# One Nanobody, One Greasy and Acidic Patch: A Walk Through CDR Changes

How do you hold a surface that is oily and negatively charged at once? Oily side chains want to be buried against other oily side chains; acidic ones want water, a hydrogen bond or a positive charge. A binder for such a site has to serve both, often with neighboring residues.

Our target is a helix-turn-helix domain-containing protein from *Staphylococcus chromogenes*, possibly just one domain of it. The binder is a nanobody, a single antibody domain that reaches out with three loops, CDR1 to CDR3. Nothing here has been tested in an assay: the structures and the effects on binding all come from computation.

Target sequence: MKLIPNKKEIRKAMIDLDLSYQGLADEVGLSRAYLSRILNDQVPESVAYNVTQALGGGITKYFKAEYTSEEVELFKEFLKSGQKKLKAN

Starting nanobody, our first template: QVQLQESGGGLVQPGGSLRLSCAASGSLYLSNLVGWYRQAPGKQREPVAISPVFLPSRYAEPVKGRFTISRDNAQNKVYLQMNSLKPEDTAVYYCWLYDGRTSEQSWGQGTQVTVSS

Folding the sequences together gives this model.
């Protein structure tokens, strides 16, 4: 799984809190340059937690996941076991 | 490998409620898929609920609308709230974890739930 920032929601929350990128970087203990780079790509789980804590709300507001094909198959397998079986060909 | 321990099972009347808890021995990661399975006597273990962090939780059809899975990553716990319990919900309930970093599965020892008059 990769954690992908929701830049719109992060920026909206920063504006609502009157928080600059430098202010957010200070709050999460990172350089502004590093924070700006990872917020345009993917973030470590610890950074996602720290950003979420600084902005308030839930982690799913500010981040989304790219799941692996194995993780997707596990989730799909659960769907199959919870459904009535379709007619076999 | 994460160790899982269930609690909160017991005997309850039809229509009653129970809350199962599952304590994880280590931190729950966002990449962990967590869930609950159950096994009634003479039947195969079947899925009940699954909770990926970034996708909606999913439920087996017989429990939809009655059961709610949740997770508390700060306390390293997974919960199953079971409402409107029926005799057919009688089973051993197992906490389950898939570790997306290692592709390993972990199972709890199970907790008995008995729904009977």

Residues are numbered sequentially along each chain. On the target, the oily part includes F63, Y67, L74, F75 and F78, and the acidic part includes E45, E70, E71 and E77. In the starting model, the nanobody's CDR1 sits near target E45 and its CDR2 lies over F75 and F78. CDR2 also sends F54 into a pocket lined by M1, L3, T60, F63, K64, A65 and Y67. From CDR3, Y98 and S103 hydrogen-bond to E70.

Each mutant is compared with the template, meaning the best design so far. Try to guess each result before I give it.

## L55→S

We begin in CDR2, right beside F54. In the template, the binder's L55 lies against target Y67 and F75. The change swaps an oily side chain for a small polar one.

L55→S likely favors complex formation, a plain gain, so S55 enters the template. Yet the contacts shrink: S55 only grazes Y67, and elsewhere L33 lets go of L74 and N73 loses its hydrogen bond to Y49. The contact list doesn't explain the gain; perhaps a smaller side chain simply sits more easily here.

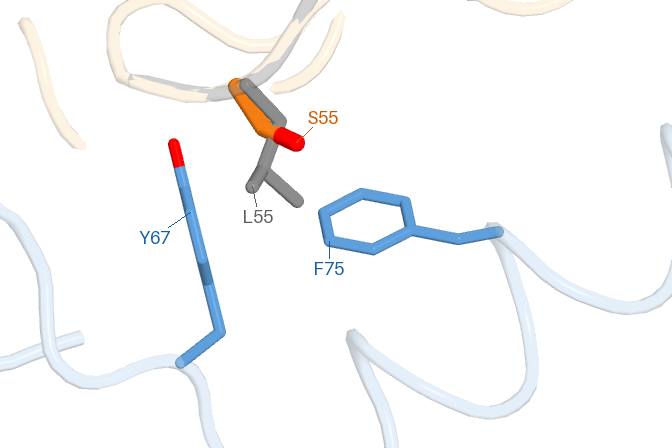
Close-up of L55→S with target residues Y67 and F75; the old side chain is gray, the new one orange and the target blue. Each close-up shows one of several predicted models, with close polar atoms joined by dashes; the text follows the consensus of the predictions, so the two can differ.

## L30→V

Now CDR1. The binder's L30 nestles against E45, Y49 and I59 of the target, and its backbone hydrogen-bonds to E45. Valine is still oily, but shorter.

The predicted affinity of the L30→V variant, set against the template, comes out about even, so L30 stays. V30 keeps the backbone hydrogen bond and the contacts with E45 and I59, swapping Y49 for L3. One modest aliphatic side chain replaces another, which probably explains the small effect.

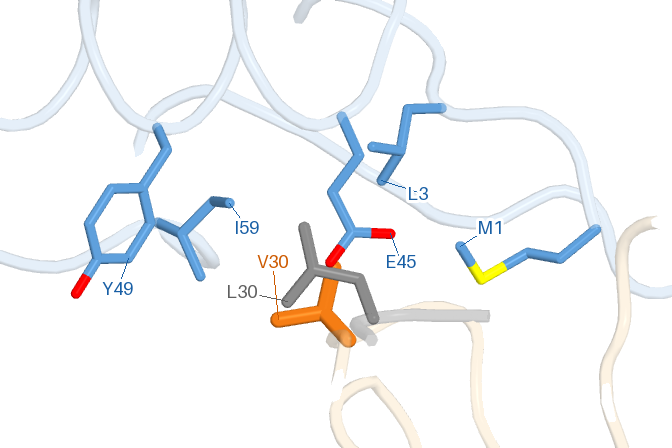
Close-up of L30→V with target residues M1, L3, E45, Y49 and I59.

## I50→P

At the start of CDR2, the binder's I50 rests on target F75 and F78, in the middle of the oily patch. Proline is less bulky and stiffens the backbone.

Model output for I50→P: badly impaired binding to the target. The template is unchanged. The model can't place this mutant with confidence, so there are no new contacts to read. Proline's rigidity may be poorly tolerated here, but that is only an inference.

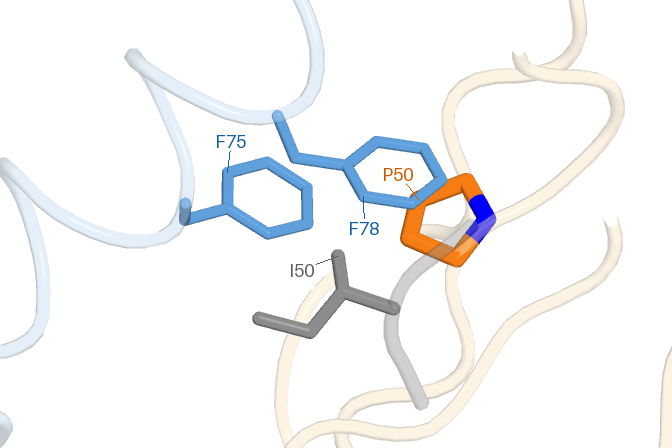
Close-up of I50→P with target residues F75 and F78.

## Y29→R

Back to CDR1, where the binder's Y29 leans on target E45. The change trades a neutral aromatic ring for a long, positively charged side chain.

Y29→R likely favors complex formation, again by a plain margin, and R29 joins the template. In the model R29 only skims E45, while elsewhere E61 reaches Q83 and W96 reaches F78. Opposite charges attract even without close packing, so arginine near a glutamate is a reasonable explanation.

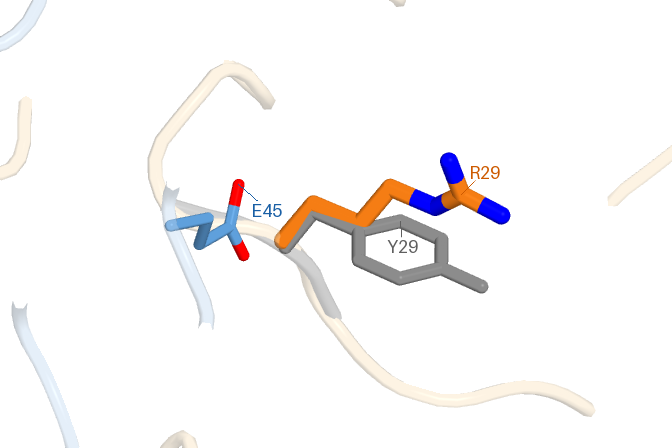
Close-up of Y29→R with target residue E45.

## P52→I

In CDR2, the binder's P52 sits against target F75. Isoleucine is oily too, and bulkier.

The P52→I variant's predicted affinity comes out behind the template's, so P52 stays. I52 holds F75 and adds Y67, but a cluster around target S81 comes apart: P47 and E61 lose their backbone hydrogen bonds to it, and A60 loses its contact. The added bulk may disturb the fit nearby.

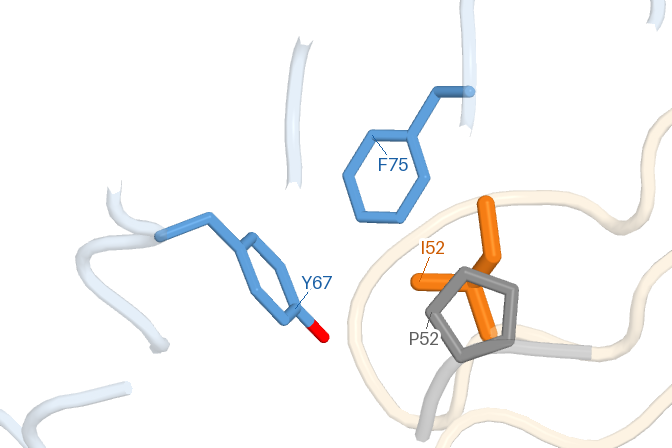
Close-up of P52→I with target residues Y67 and F75.

## I50→W

We return to I50, still resting on F75 and F78. This time the replacement is the largest side chain available, and an aromatic one facing two phenylalanines.

Model output for I50→W: binding to the target strongly impaired. I50 keeps its place. Once more the model offers no pose it trusts, so the contacts can't tell us why. Tryptophan's size is the likeliest problem.

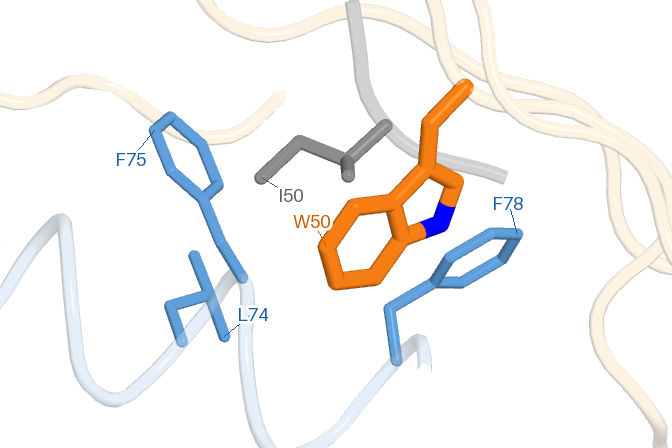
Close-up of I50→W with target residues L74, F75 and F78.

## P52→W

The same large ring now goes to position 52, where the template's P52 touches F75.

P52→W likely disfavors complex formation, and by a wide margin, so the template stands. W52 itself gains partners, touching Y67, E71 and F75. Its neighbors pay: L33 loses E71 and F75, and P47 loses its backbone hydrogen bond to S81. A bulky ring here probably displaces more than it adds.

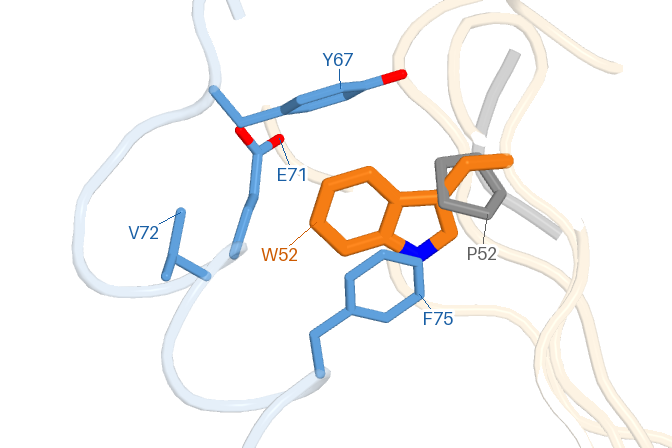
Close-up of P52→W with target residues Y67, E71, V72 and F75.

## S55→L

Here is our first change run backward, now with R29 in the template. S55 merely brushes Y67; leucine would restore the oily side chain.

Set against the template, the S55→L variant's predicted affinity comes out far behind, and S55 remains. L55 does recover Y67 and F75, and S31 picks up M1, but the contacts of P47, A60 and E61 with S81 listed earlier disappear. As with isoleucine at 52, extra bulk in this loop may cost more than its contacts return.

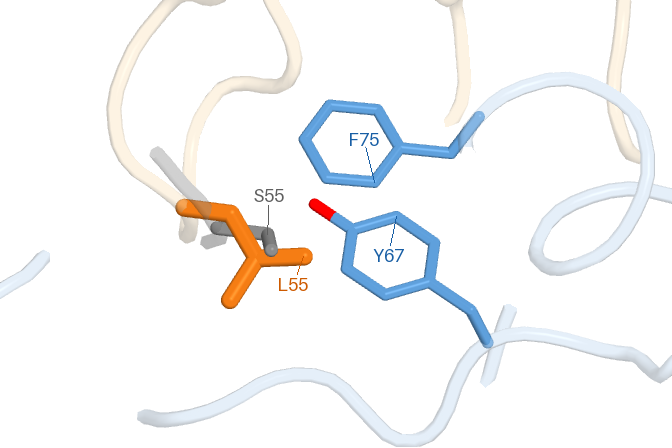
Close-up of S55→L with target residues Y67 and F75.

## I50→L

A gentler question for position 50: leucine has the same atoms as isoleucine, branched differently. The template's I50 lies on F75 and F78.

Model output for I50→L: impaired binding to the target, a plain loss, so isoleucine stays. L50 still touches both phenylalanines, but the S81 cluster is lost again. With size and oiliness matched, side-chain shape is the likely difference.

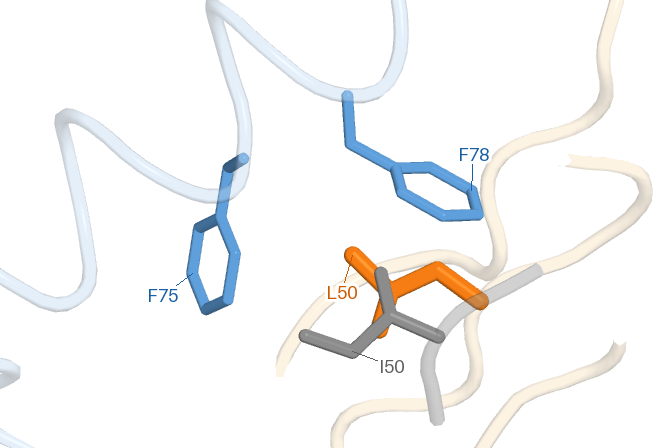
Close-up of I50→L with target residues F75 and F78.

## R29→W

R29, you'll remember, just skims E45. Tryptophan removes the positive charge and brings back an aromatic ring.

R29→W likely disfavors complex formation, strongly so, and R29 is kept. W29 packs more closely on E45 than arginine does, S31 now hydrogen-bonds to E45, and P47 reaches E77. Against that, L30 loses Y49, while P47 and A60 lose ties to S81. Losing the positive charge beside a glutamate is a plausible cause.

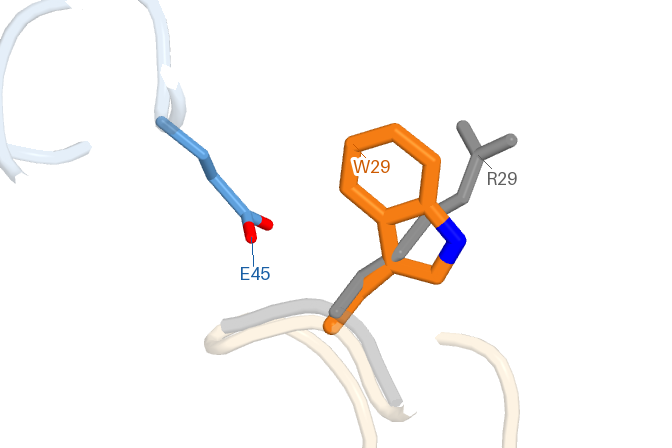
Close-up of R29→W with target residue E45.

## L30→K

If a positive charge suits position 29, what about its neighbor? The template's L30 touches L3, E45, Y49 and I59, with its backbone hydrogen-bonded to E45.

The L30→K variant's predicted affinity lands far behind the template's, so leucine stays. The model has no confident placement for this mutant. Although E45 is close, L3 and I59 are oily, and burying a charged lysine among them is probably costly.

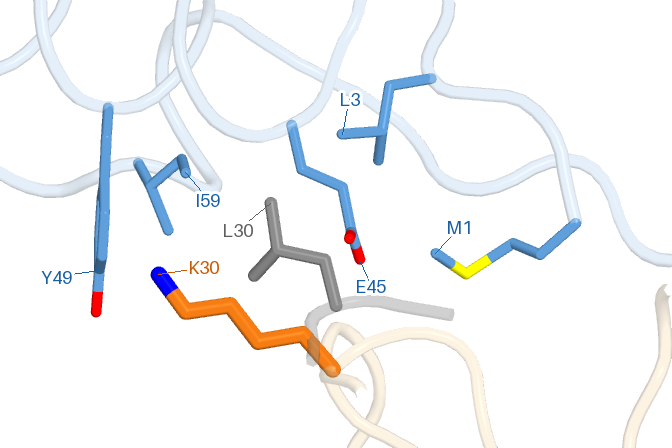
Close-up of L30→K with target residues M1, L3, E45, Y49 and I59.

## W96→M

In CDR3, the binder's W96 spreads over target L74 and F78. Methionine is oily but slimmer, and has no ring.

Model output for W96→M: binding to the target greatly impaired. W96 stays put. M96 only grazes L74 and loses F78, and the S81 contacts go as well. The missing aromatic surface is the simplest explanation.

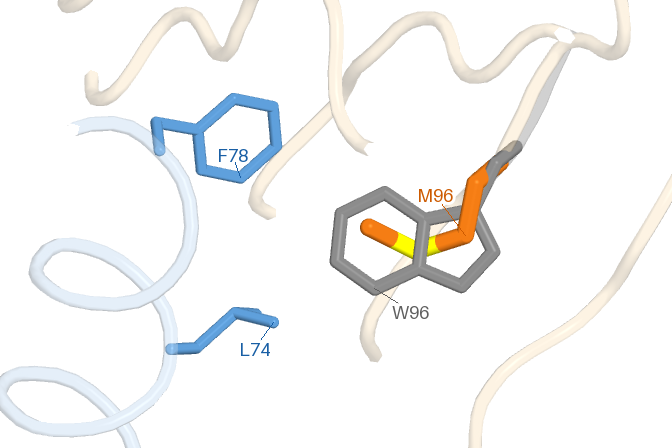
Close-up of W96→M with target residues L74 and F78.

## P52→A

Position 52 again, and this time a smaller side chain. The template's P52 still sits on F75.

P52→A likely favors complex formation, with a plain improvement, and A52 becomes part of the template. A52 keeps its touch on F75, and S55 next door now reaches F75 too. Together with the poorer results for isoleucine and tryptophan, this suggests that position 52 has little room.

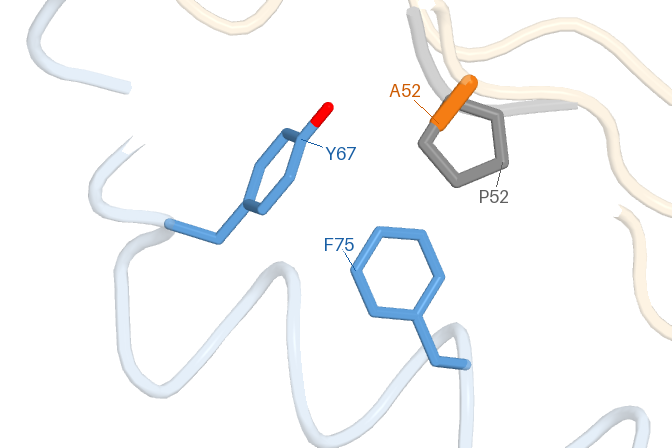
Close-up of P52→A with target residues Y67 and F75.

## S55→L, on the A52 template

With alanine next door, does leucine at 55 fare differently? S55 now touches F75.

Set against the new template, this variant's predicted affinity comes out behind, and serine holds. L55 touches both Y67 and F75, and R58 hydrogen-bonds to the backbone of F75. P47 moves from S81 to L79, and A60 and E61 lose S81 as well. Leucine's bulk remains the likely trouble.

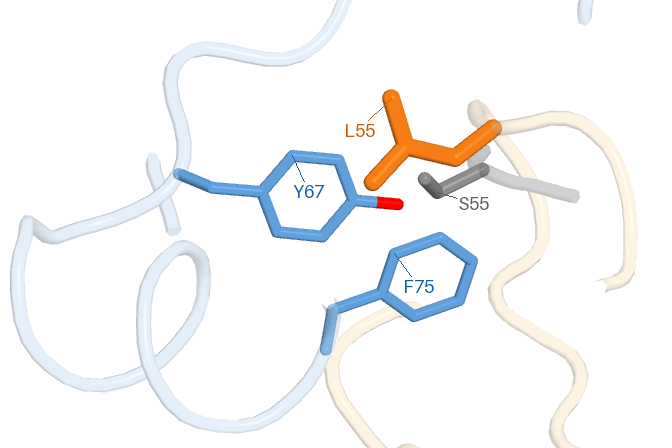
Close-up of S55→L on the A52 template with target residues Y67 and F75.

## R58→M

Late in CDR2, the binder's R58 lies along target F75 and L79. Methionine is also long and flexible, but uncharged.

Model output for R58→M: essentially unaltered binding to the target, so arginine stays by default. M58 touches the same two residues, though S55 loses F75. The charge seems to matter little here, presumably because both partners are oily.

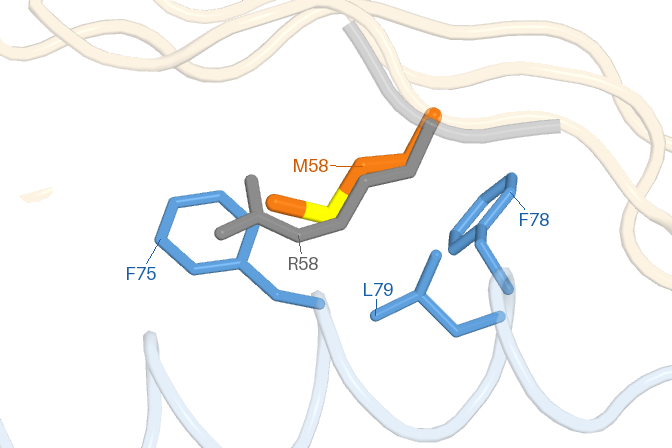
Close-up of R58→M with target residues F75, F78 and L79.

## F54→W

Last, the deep pocket. The binder's F54 touches M1, L3, T60, F63, K64, A65 and Y67, and its backbone hydrogen-bonds to Y67. Tryptophan is aromatic too, but larger.

F54→W likely disfavors complex formation, by a wide margin, and F54 stays. W54 keeps most of the pocket, adds I59, and hydrogen-bonds through its side chain to the backbone of F63. S31 gains M1 and E45, but L30 loses Y49 and I59. The larger ring may fill the pocket at its neighbor's expense.

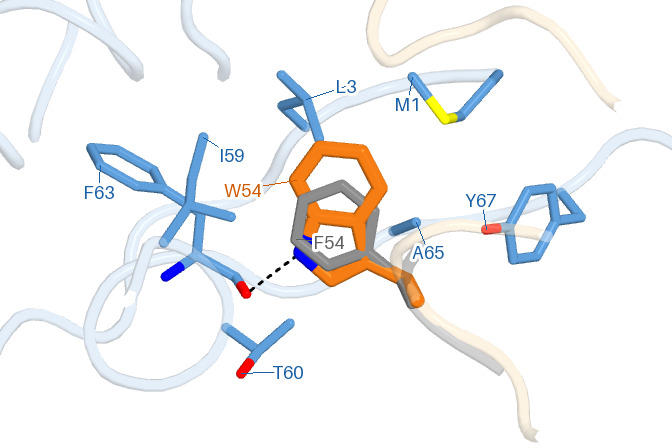
Close-up of F54→W with target residues M1, L3, I59, T60, F63, A65 and Y67.

## Where we end up

The overall best is the template that carries Y29→R, P52→A and L55→S. Its predicted binding is far better than the starting design's, and the model is confident of the interface.

Final nanobody: QVQLQESGGGLVQPGGSLRLSCAASGSLRLSNLVGWYRQAPGKQREPVAISAVFSPSRYAEPVKGRFTISRDNAQNKVYLQMNSLKPEDTAVYYCWLYDGRTSEQSWGQGTQVTVSS

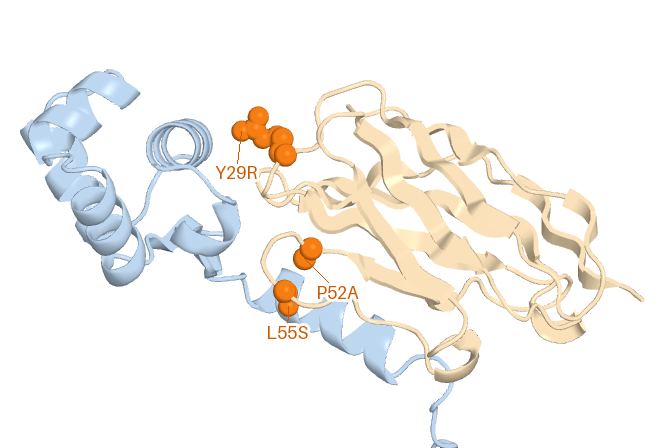
The whole final complex, with the target pale blue, the binder pale orange and the changed side chains shown as orange spheres.

## What this target wants from a binder

The predictions favor a binder that is oily where the target is oily, and careful about size. F54 fills the pocket between M1 and Y67, and tryptophan is too much there. I50 covers F75 and F78; leucine, proline and tryptophan all do worse, so isoleucine is the one to keep. W96 belongs over L74 and F78, where methionine falls short.

At position 30, against L3, Y49 and I59, use an aliphatic side chain: leucine and valine look interchangeable, while lysine is strongly disfavored.

Keep 52 and 55 small. Alanine beats proline at 52, and bulkier side chains trail; serine beats leucine at 55 on every template tried. More contacts at these positions don't mean better predicted binding. Be wary, too, of changes that break the contacts of P47, A60 and E61 with S81. That loss accompanies several poor mutants, though it may be a symptom rather than a cause.

For the acidic side, the predictions favor arginine at 29, near E45, over tyrosine or tryptophan, although its contact is slight. Y98 and S103 hydrogen-bond to E70 in the final model; neither was varied, so their importance is untested even in computation. Position 58 tolerates arginine or methionine, which makes it a natural place for flexibility.